Researcher: The target is the 4-fold beta flower domain-containing protein from Acidobacteriota, and the binder is a nanobody, numbered sequentially along the chain.
Target sequence: MERPLYDLNGQAVAYIADDGERTICLWNGLAVAYIDEQLDCYGWNGQCLGWIEGGVLFDDRGQGVGFLRAEYSTRLRSEPGRQAKIVKRAKHPKSPPCPRPARPRGNSHLPLIDFLKAGAIDRA
Starting nanobody sequence: QVQLAESGGGLVQPGGSLRLSCSASGGIFRDYVMGWYRQAPGKQRELVASISLGRGERTNYADSVKGRFTISRDNVEKRVYLEMNNLKPEDTAVYYCNAESVFDEYWGQGTQVTVSS

Modelled complex:
């Protein structure tokens, strides 16, 4: 099952594709990011965007920007229908990983959709 | 669900060595980043070492343990190890095994390591 990635308001804006590569697709089917073997989150453009820890996606400042466990919210919103996946382009080579702060520092003010779009090669 | 069990803790003199082992059951072991964390009394739990999912080609270490500790994984036996050398009193803590995938995180019960004269 391709599990949703929720923003901090409980809206599913992306999902983890079941493609063996931990690809993050926007709801419109565009691949914009992926989770690597150390649980770092990279854009398709090779930029390190953040990381996963405890089912929470953190930005490069250590602030939570989204989550993967539905039970983290009591106010999940209705999911619209997903569009067909867009044919993936080749990923750019990875940059160095983000330094991880010793302790996460609250919630990001950056909307999850904008965080993910920073990783795109094709502008959504 | 993944279940984790640590072993190998104990009392050791400064300069000594210990090897911690963590056995994993349930889940698909290769899907997990494996790690060792520690917590001393009155302190926050901290990462000691981690090893990437799959074949474990990437490792990370806390600065305080680099060169003294080595993490490894055995995907056949579903175990992760922490080889601790040149132990110091500052290494005294409860050591926890951790398994984390994109979706899930699990912890062992911890094993006590005490470094004392």
């Amino acid at each position: 099952m391709e599990r949703p990635l929720y923003d901090l308001n409980g809206q599913a804006v992306a999902y983890i594709a079941d493609d063996g590569e931990r690809t993050i697709c926007l709801w419109n089917g565009l691949a914009v990011a992926y989770i690597d073997e150390q649980l770092d989150c990279y854009g398709w453009n090779g930029q390190c965007l953040g990381w996963i820890e405890g089912g929470v996606l953190f930005d490069d400042r250590g602030q939570g920007v989204g989550f993967l466990r539905a039970e983290y919210s009591t106010r999940l919103r209705s999911e619209p229908g997903r569009q067909a996946k867009i044919v993936k382009r080749a990923k750019h080579p990875k940059s160095p990983p983000c330094p991880r702060p010793a302790r996460p520092r609250g919630n990001s003010h950056l909307p999850l959709i904008d965080f993910l779009k920073a990783g795109a090669i094709d502008r959504a | 669900q993944v279940q984790l069990a640590e072993s190998g803790g104990g009392l050791v003199q400064p300069g000594g060595s210990l090897r911690l082992s963590c056995s994993a059951s349930g889940g698909i072991f290769r899907d997990y980043v494996m790690g060792w964390y520690r917590q001393a009394p009155g302190k926050q739990r901290e990462l000691v070492a981690s090893i990437s999912l799959g074949r474990g080609e990437r490792t990370n270490y806390a600065d305080s343990v680099k060169g003294r500790f080595t993490i490894s994984r055995d995907n056949v036996e579903k175990r992760v190890y922490l080889e601790m050398n040149n132990l110091k009193p500052e290494d005294t803590a409860v050591y926890y095994c951790n398994a984390e995938s994109v979706f899930d995180e699990y912890w062992g019960q911890g094993t006590q390591v005490t470094v004392s004269s």

Modeller: Everything I say about structure or binding is computed: a structure prediction model scores each interface and decides how a candidate fares, and no assay has tested any of it.

Researcher: The first candidate carries three mutations in CDR3: serine 101 to glycine, aspartate 104 to tyrosine and glutamate 105 to serine. Tighter or looser binding after that?

Modeller: Much looser, by prediction, so the starting design remains the running best. There, the binder's Ser101 lightly meets the target's Leu39, Asp104 lies at the edge of Arg3 and Arg69, and Glu105 makes slight contact with Gly54 and Arg69. With the mutations, the model finds no placement it trusts, so there are no new contacts to read. Losing two acidic side chains near target arginines may contribute, but the three changes came together and none can be singled out.

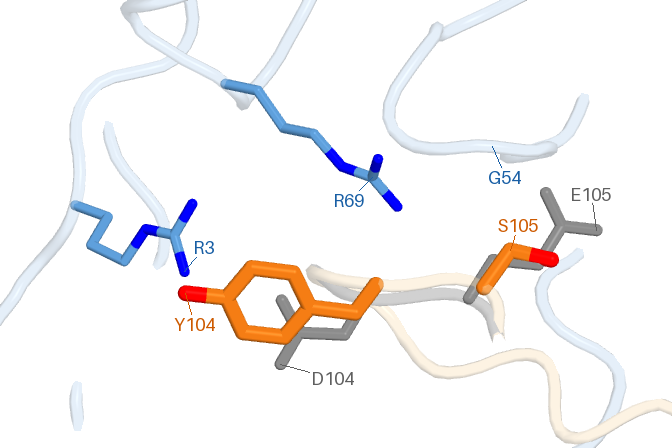
Aspartate 104 to tyrosine and glutamate 105 to serine, with the old side chains gray, the new ones orange and the target's Arg3, Gly54 and Arg69 blue; the variant is laid onto the earlier design's pose. Each close-up shows one of several predicted models, with close polar atoms joined by dashes; the discussion ignores those that don't recur across predictions.

Researcher: Next, serine 101 to valine alone. Would it likely compromise the hold of the binder on the target?

Modeller: Yes, severely, according to the prediction, and the candidate is dropped. Ser101 sits in CDR3 with only a light touch on the target's Leu39. Valine would offer that leucine more greasy surface, yet the model can't settle on a reliable pose. The likeliest reading is that the bulkier side chain doesn't suit this spot.

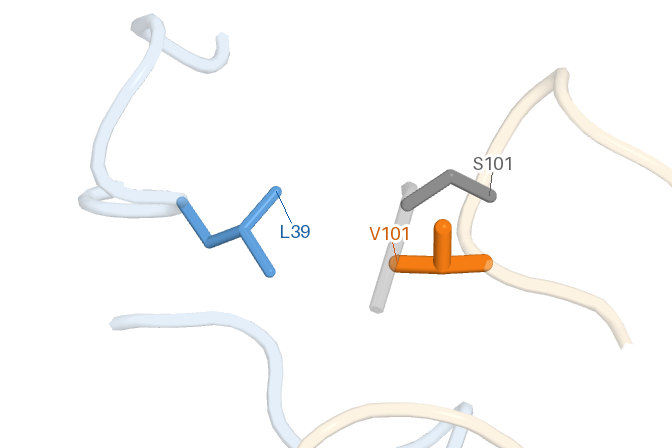
Serine 101 to valine, shown with the target's Leu39.

Researcher: Moving to CDR2, tell me what leucine 53 to tryptophan does to affinity for the target.

Modeller: Lowers it greatly, the model predicts, so the starting design still leads. Leu53 lies against the target's Arg22 and Glu37, and its backbone hydrogen-bonds with the backbone of Glu37. With tryptophan, no dependable arrangement emerges. The side chain is much larger, and size is a plausible problem, though without a trusted pose that stays an inference.

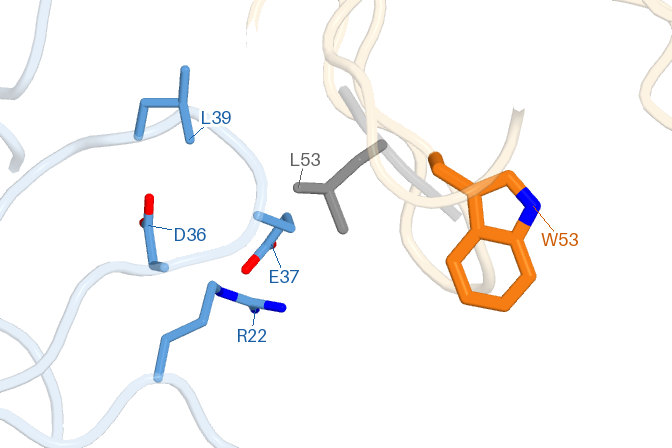
Leucine 53 to tryptophan, laid onto the earlier design's pose, with the target's Arg22, Asp36, Glu37 and Leu39.

Researcher: Real talk, is arginine 58 to tyrosine bad news for binding?

Modeller: No, good news: predicted binding improves, and this candidate becomes the running best. Arg58, late in CDR2, rests on the target's Gln38. Tyr58 keeps that contact and also reaches Glu37. A flat aromatic ring that can still take part in polar contacts probably suits this polar pair.

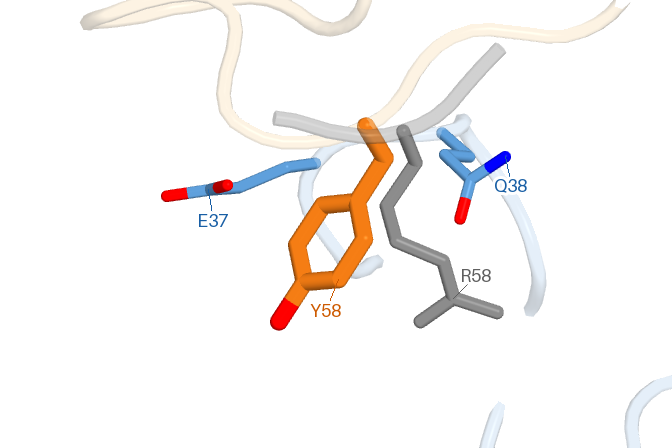
Arginine 58 to tyrosine, shown with the target's Glu37 and Gln38.

Researcher: With Tyr58 in place, a triple mutation: serine 52 to aspartate, leucine 53 to threonine and glutamate 100 to tryptophan. Does it raise, lower or preserve binding to the target?

Modeller: It lowers it, and by a wide margin in the prediction, so the Tyr58 design stays in front. In that design, Ser52 contacts the target's Glu37, Leu53 covers Arg22 and Glu37, and the Glu100 side chain hydrogen-bonds to the backbone of Gly54 while lying against Leu39. None of these contacts can be confirmed in the variant, which has no reliable pose. Aspartate would bring negative charge towards Glu37, a likely handicap, but the test can't apportion the loss among the three.

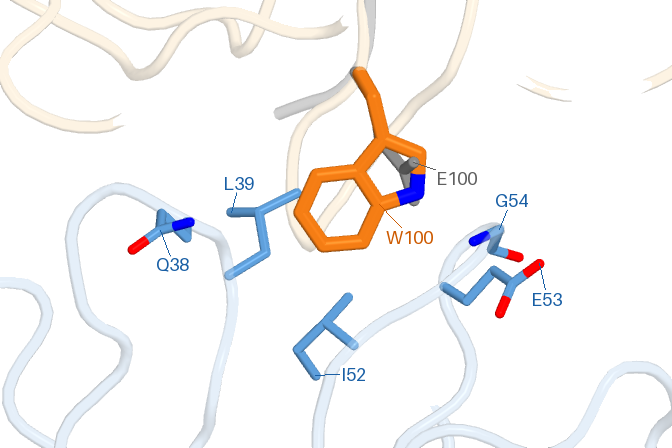
Glutamate 100 to tryptophan, laid onto the earlier design's pose, with the target's Gln38, Leu39, Ile52, Glu53 and Gly54.

Researcher: Another triple on the same running best: serine 52 to lysine, tyrosine 58 to asparagine and glutamate 100 to asparagine. Tighter or looser?

Modeller: Far looser, as modelled, and nothing is carried forward. Lysine 52 would put positive charge near the target's Glu37, which sounds favorable on paper. Yet the candidate also gives up the Tyr58 ring over Glu37 and Gln38, and the Glu100 side chain that bonds to Gly54's backbone. The predicted pose is too uncertain to show what replaces them, and the blame can't be divided.

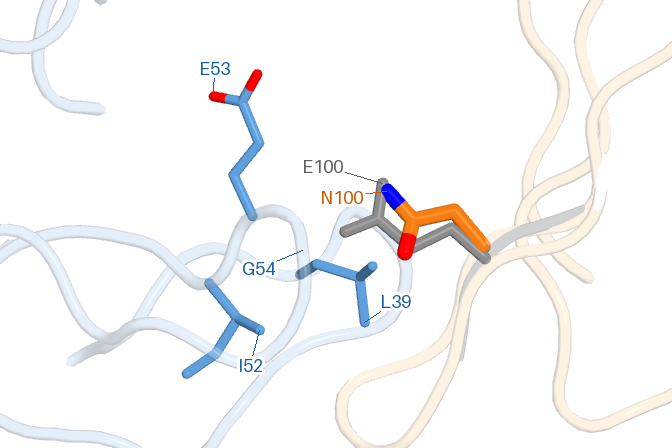
Glutamate 100 to asparagine, laid onto the earlier design's pose, with the target's Leu39, Ile52, Glu53 and Gly54.

Researcher: Now glutamate 100 to lysine by itself. Would that likely compromise the binder's hold?

Modeller: Unlikely; the hold is predicted to tighten, and the design with Tyr58 and Lys100 is the new running best. Glu100 gives up its contact with the target's Leu39 and its hydrogen bond to Gly54's backbone. Lys100 lies against Glu53 instead, and its positive charge probably suits that acidic residue. Around it, the binder's Glu105 now comes near Glu53, an unfavorable pairing of negative charges, while a similar clash between the binder's Glu57 and the target's Glu37 disappears.

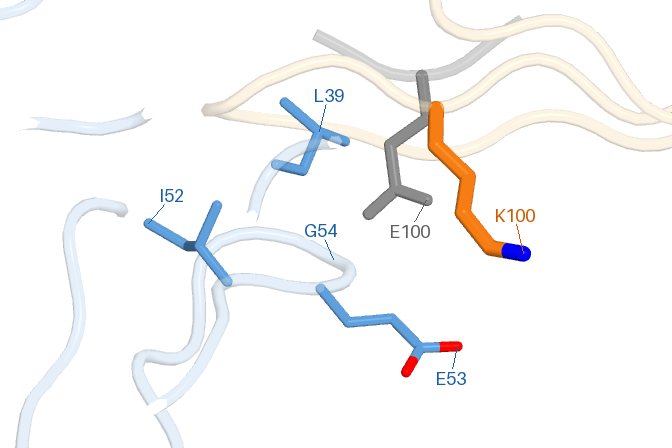
Glutamate 100 to lysine, shown with the target's Leu39, Ile52, Glu53 and Gly54.

Researcher: That leaves Glu105 near an acidic residue. Tell me what glutamate 105 to serine does to affinity for the target.

Modeller: Leaves it about unchanged in the prediction, so the running best keeps its glutamate. Ser105 removes the negative charge facing the target's Glu53 and makes only slight contact with Glu53 and Gly54. The backbone of Ser101 also gains a hydrogen bond with that of Gly54. Neither change moves the result noticeably, which suggests this edge position matters little here.

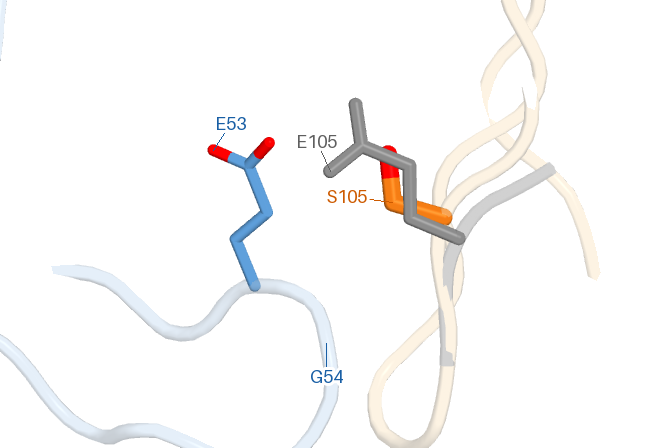
Glutamate 105 to serine, shown with the target's Glu53 and Gly54.

Researcher: Back to CDR2. Real talk, is leucine 53 to lysine bad news for binding?

Modeller: Yes, predicted binding suffers badly, and the mutation is discarded. Leu53 still spans the target's Arg22 and Glu37 in the running best, with its backbone bond to Glu37. Lysine could attract Glu37 but would repel Arg22, and that mixed setting may be why charge doesn't help. The model offers no trustworthy pose to check it against.

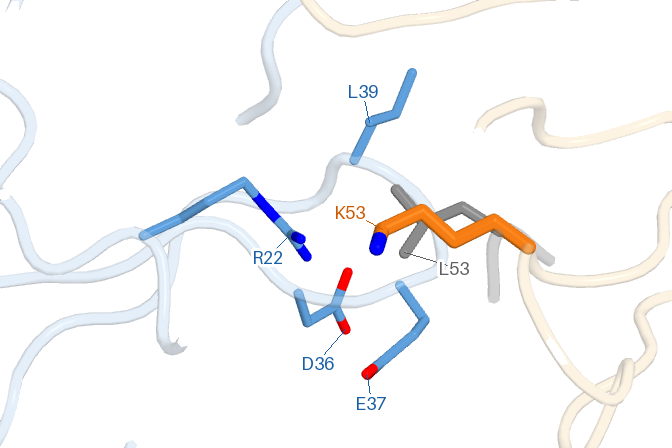
Leucine 53 to lysine, shown with the target's Arg22, Asp36, Glu37 and Leu39.

Researcher: In CDR1, valine 33 to phenylalanine. Does it raise, lower or preserve binding to the target?

Modeller: Lowers it sharply, by prediction, so Val33 stays. This compact side chain sits against the target's Gln38 and Leu39. Phenylalanine is just as greasy but considerably larger, and the confident pose is lost. Size, rather than polarity, is the likelier trouble.

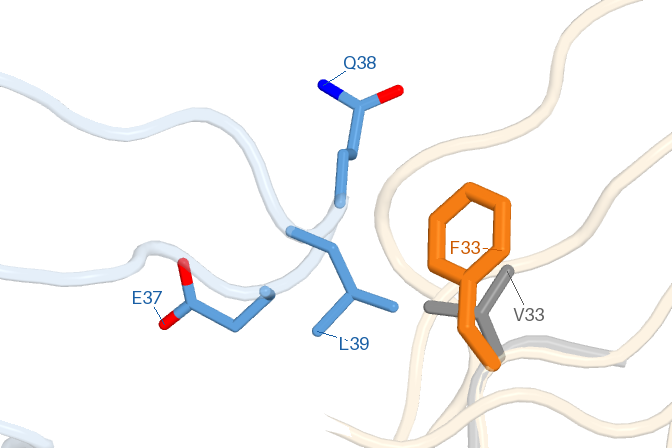
Valine 33 to phenylalanine, laid onto the earlier design's pose, with the target's Glu37, Gln38 and Leu39.

Researcher: A candidate with leucine 53 to alanine, lysine 100 to leucine and phenylalanine 103 to threonine: tighter or looser?

Modeller: Much looser in the model's view, leaving the running best as it was. This one trims Leu53 over the target's Arg22 and Glu37, removes the positive charge of Lys100 beside Glu53, and replaces Phe103, which lies on Arg3 and Leu68 while its backbone bonds with that of Gly55. Less greasy surface and a lost charge pairing could both hurt, but no reliable pose appears and the three effects can't be separated.

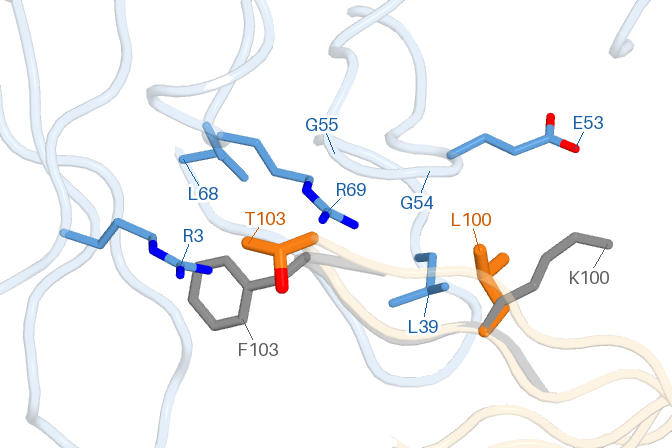
Phenylalanine 103 to threonine and lysine 100 to leucine, laid onto the earlier design's pose, with the target's Arg3, Leu39, Glu53, Gly54, Gly55, Leu68 and Arg69.

Researcher: Leucine 53 to arginine, then. Would it likely compromise the hold?

Modeller: Yes, heavily, the prediction says, and Leu53 is retained. Arginine faces the same mixed surroundings as lysine: the target's Glu37 would welcome its charge, while Arg22 would oppose it. Again the model reaches no firm pose, so that conflict is only a possible reason.

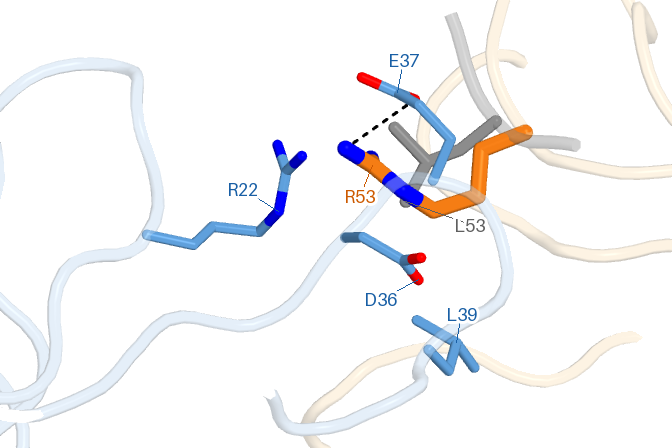
Leucine 53 to arginine, shown with the target's Arg22, Asp36, Glu37 and Leu39.

Researcher: And a greasy replacement, leucine 53 to phenylalanine: tell me what it does to affinity for the target.

Modeller: Lowers it markedly, as computed, so the running best doesn't change. This time there is a pose to examine. Phe53 keeps the contacts with the target's Arg22 and Glu37 and the backbone bond to Glu37, and adds Asp36 and Leu39. The contact list looks richer, so it doesn't explain the drop. More contacts needn't mean a better predicted interface.

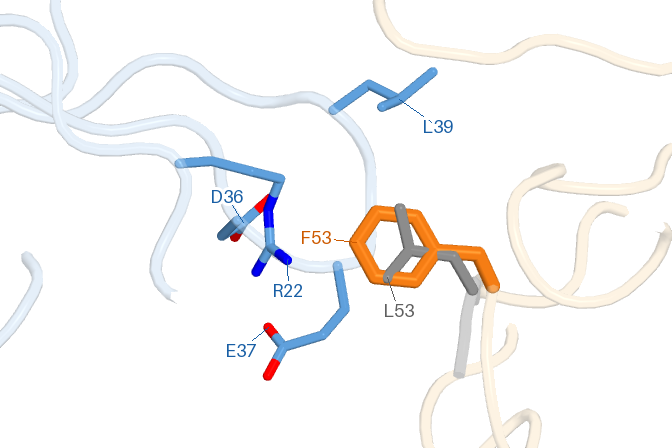
Leucine 53 to phenylalanine, shown with the target's Arg22, Asp36, Glu37 and Leu39.

Researcher: Real talk, is leucine 53 to tyrosine bad news for binding?

Modeller: Yes, very bad in the prediction, and it isn't kept. Tyrosine adds a hydroxyl to the aromatic ring, but the confident placement of Leu53 over the target's Arg22 and Glu37 isn't reproduced. Together with the tryptophan and phenylalanine results, this suggests that aromatic side chains are poorly suited to position 53.

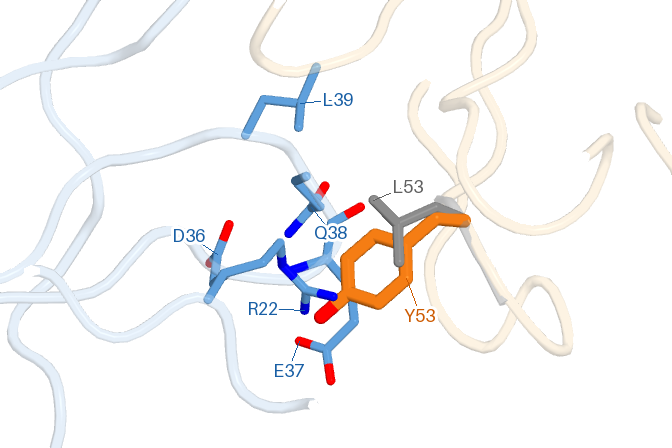
Leucine 53 to tyrosine, laid onto the earlier design's pose, with the target's Arg22, Asp36, Glu37, Gln38 and Leu39.

Researcher: Returning to CDR3, does serine 101 to isoleucine raise, lower or preserve binding to the target?

Modeller: Lowers it by a large margin, the model predicts, so Ser101 remains. Like valine, isoleucine is bulky and branched where serine only brushes the target's Leu39, and again no pose can be trusted. Bulk at this position is the probable common problem.

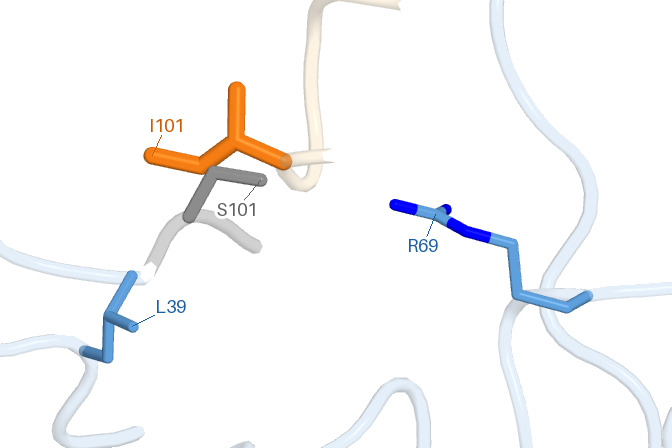
Serine 101 to isoleucine, shown with the target's Leu39 and Arg69.

Researcher: Now three CDR3 mutations on the running best: serine 101 to glycine, phenylalanine 103 to valine and aspartate 104 to tyrosine. Tighter or looser?

Modeller: Tighter, by prediction, and all three are carried forward. Gly101 keeps the light touch on the target's Leu39. Val103 stays on Arg3, trades Leu68 for Arg69, and preserves the backbone bond with Gly55. Tyr104 now lies on Arg69, where Asp104 made only marginal contact with Gly54 and Arg69. The added aromatic surface over Arg69 is a plausible benefit, but the gain belongs to the set. One blemish is that the binder's Glu57 again comes close to the target's Glu37, negative to negative.

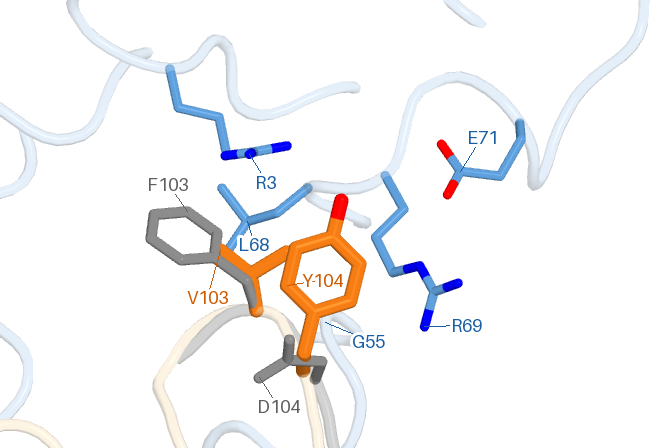
Phenylalanine 103 to valine and aspartate 104 to tyrosine, shown with the target's Arg3, Gly55, Leu68, Arg69 and Glu71.

Researcher: Which design is the overall best?

Modeller: This last one, with tyrosine 58, lysine 100, glycine 101, valine 103 and tyrosine 104. It is predicted to be far better than the start, with a confident interface in which Lys100 forms a salt bridge with the target's Glu53.
Final nanobody sequence: QVQLAESGGGLVQPGGSLRLSCSASGGIFRDYVMGWYRQAPGKQRELVASISLGRGEYTNYADSVKGRFTISRDNVEKRVYLEMNNLKPEDTAVYYCNAKGVVYEYWGQGTQVTVSS

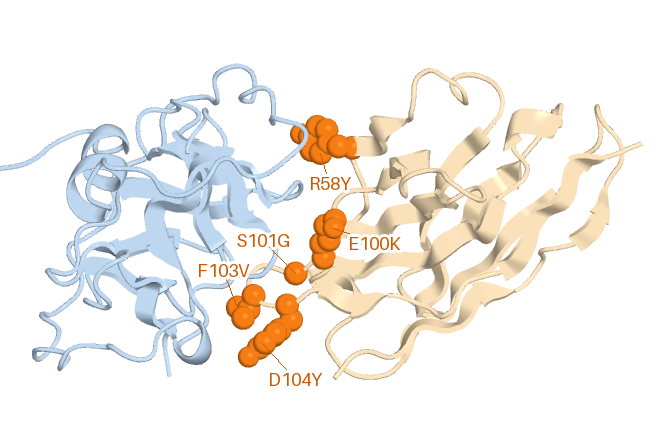
The whole final complex, with the target pale blue, the binder pale orange and the side chains that differ from the start as orange spheres.

Researcher: So what does this target want from a binder?

Modeller: The predictions favor a compact, greasy anchor at position 53, set over the target's Arg22 and Glu37. Leucine outperforms every aromatic or positively charged single replacement tried there, and the candidates with threonine or alanine also fail, though alongside other changes. Position 33 favors valine over phenylalanine against Gln38 and Leu39.

Position 58 favors tyrosine over arginine beside Gln38. Position 100 favors lysine, whose charge can pair with Glu53; tryptophan, asparagine and leucine appear only in failed combinations, so their individual effects stay open. Position 101 should stay small: valine and isoleucine each fail alone, while glycine appears in both a losing and a winning set.

At 103, valine works within the final set, and phenylalanine serves the earlier designs. Tyrosine 104 may help by covering Arg69, but it also appears in the first failed trio, so its value seems to depend on its partners. Position 105 tolerates glutamate or serine. Above all, avoid bulk at 33 and 101, avoid aromatic or positively charged side chains at 53, and don't judge a mutation by its number of contacts alone.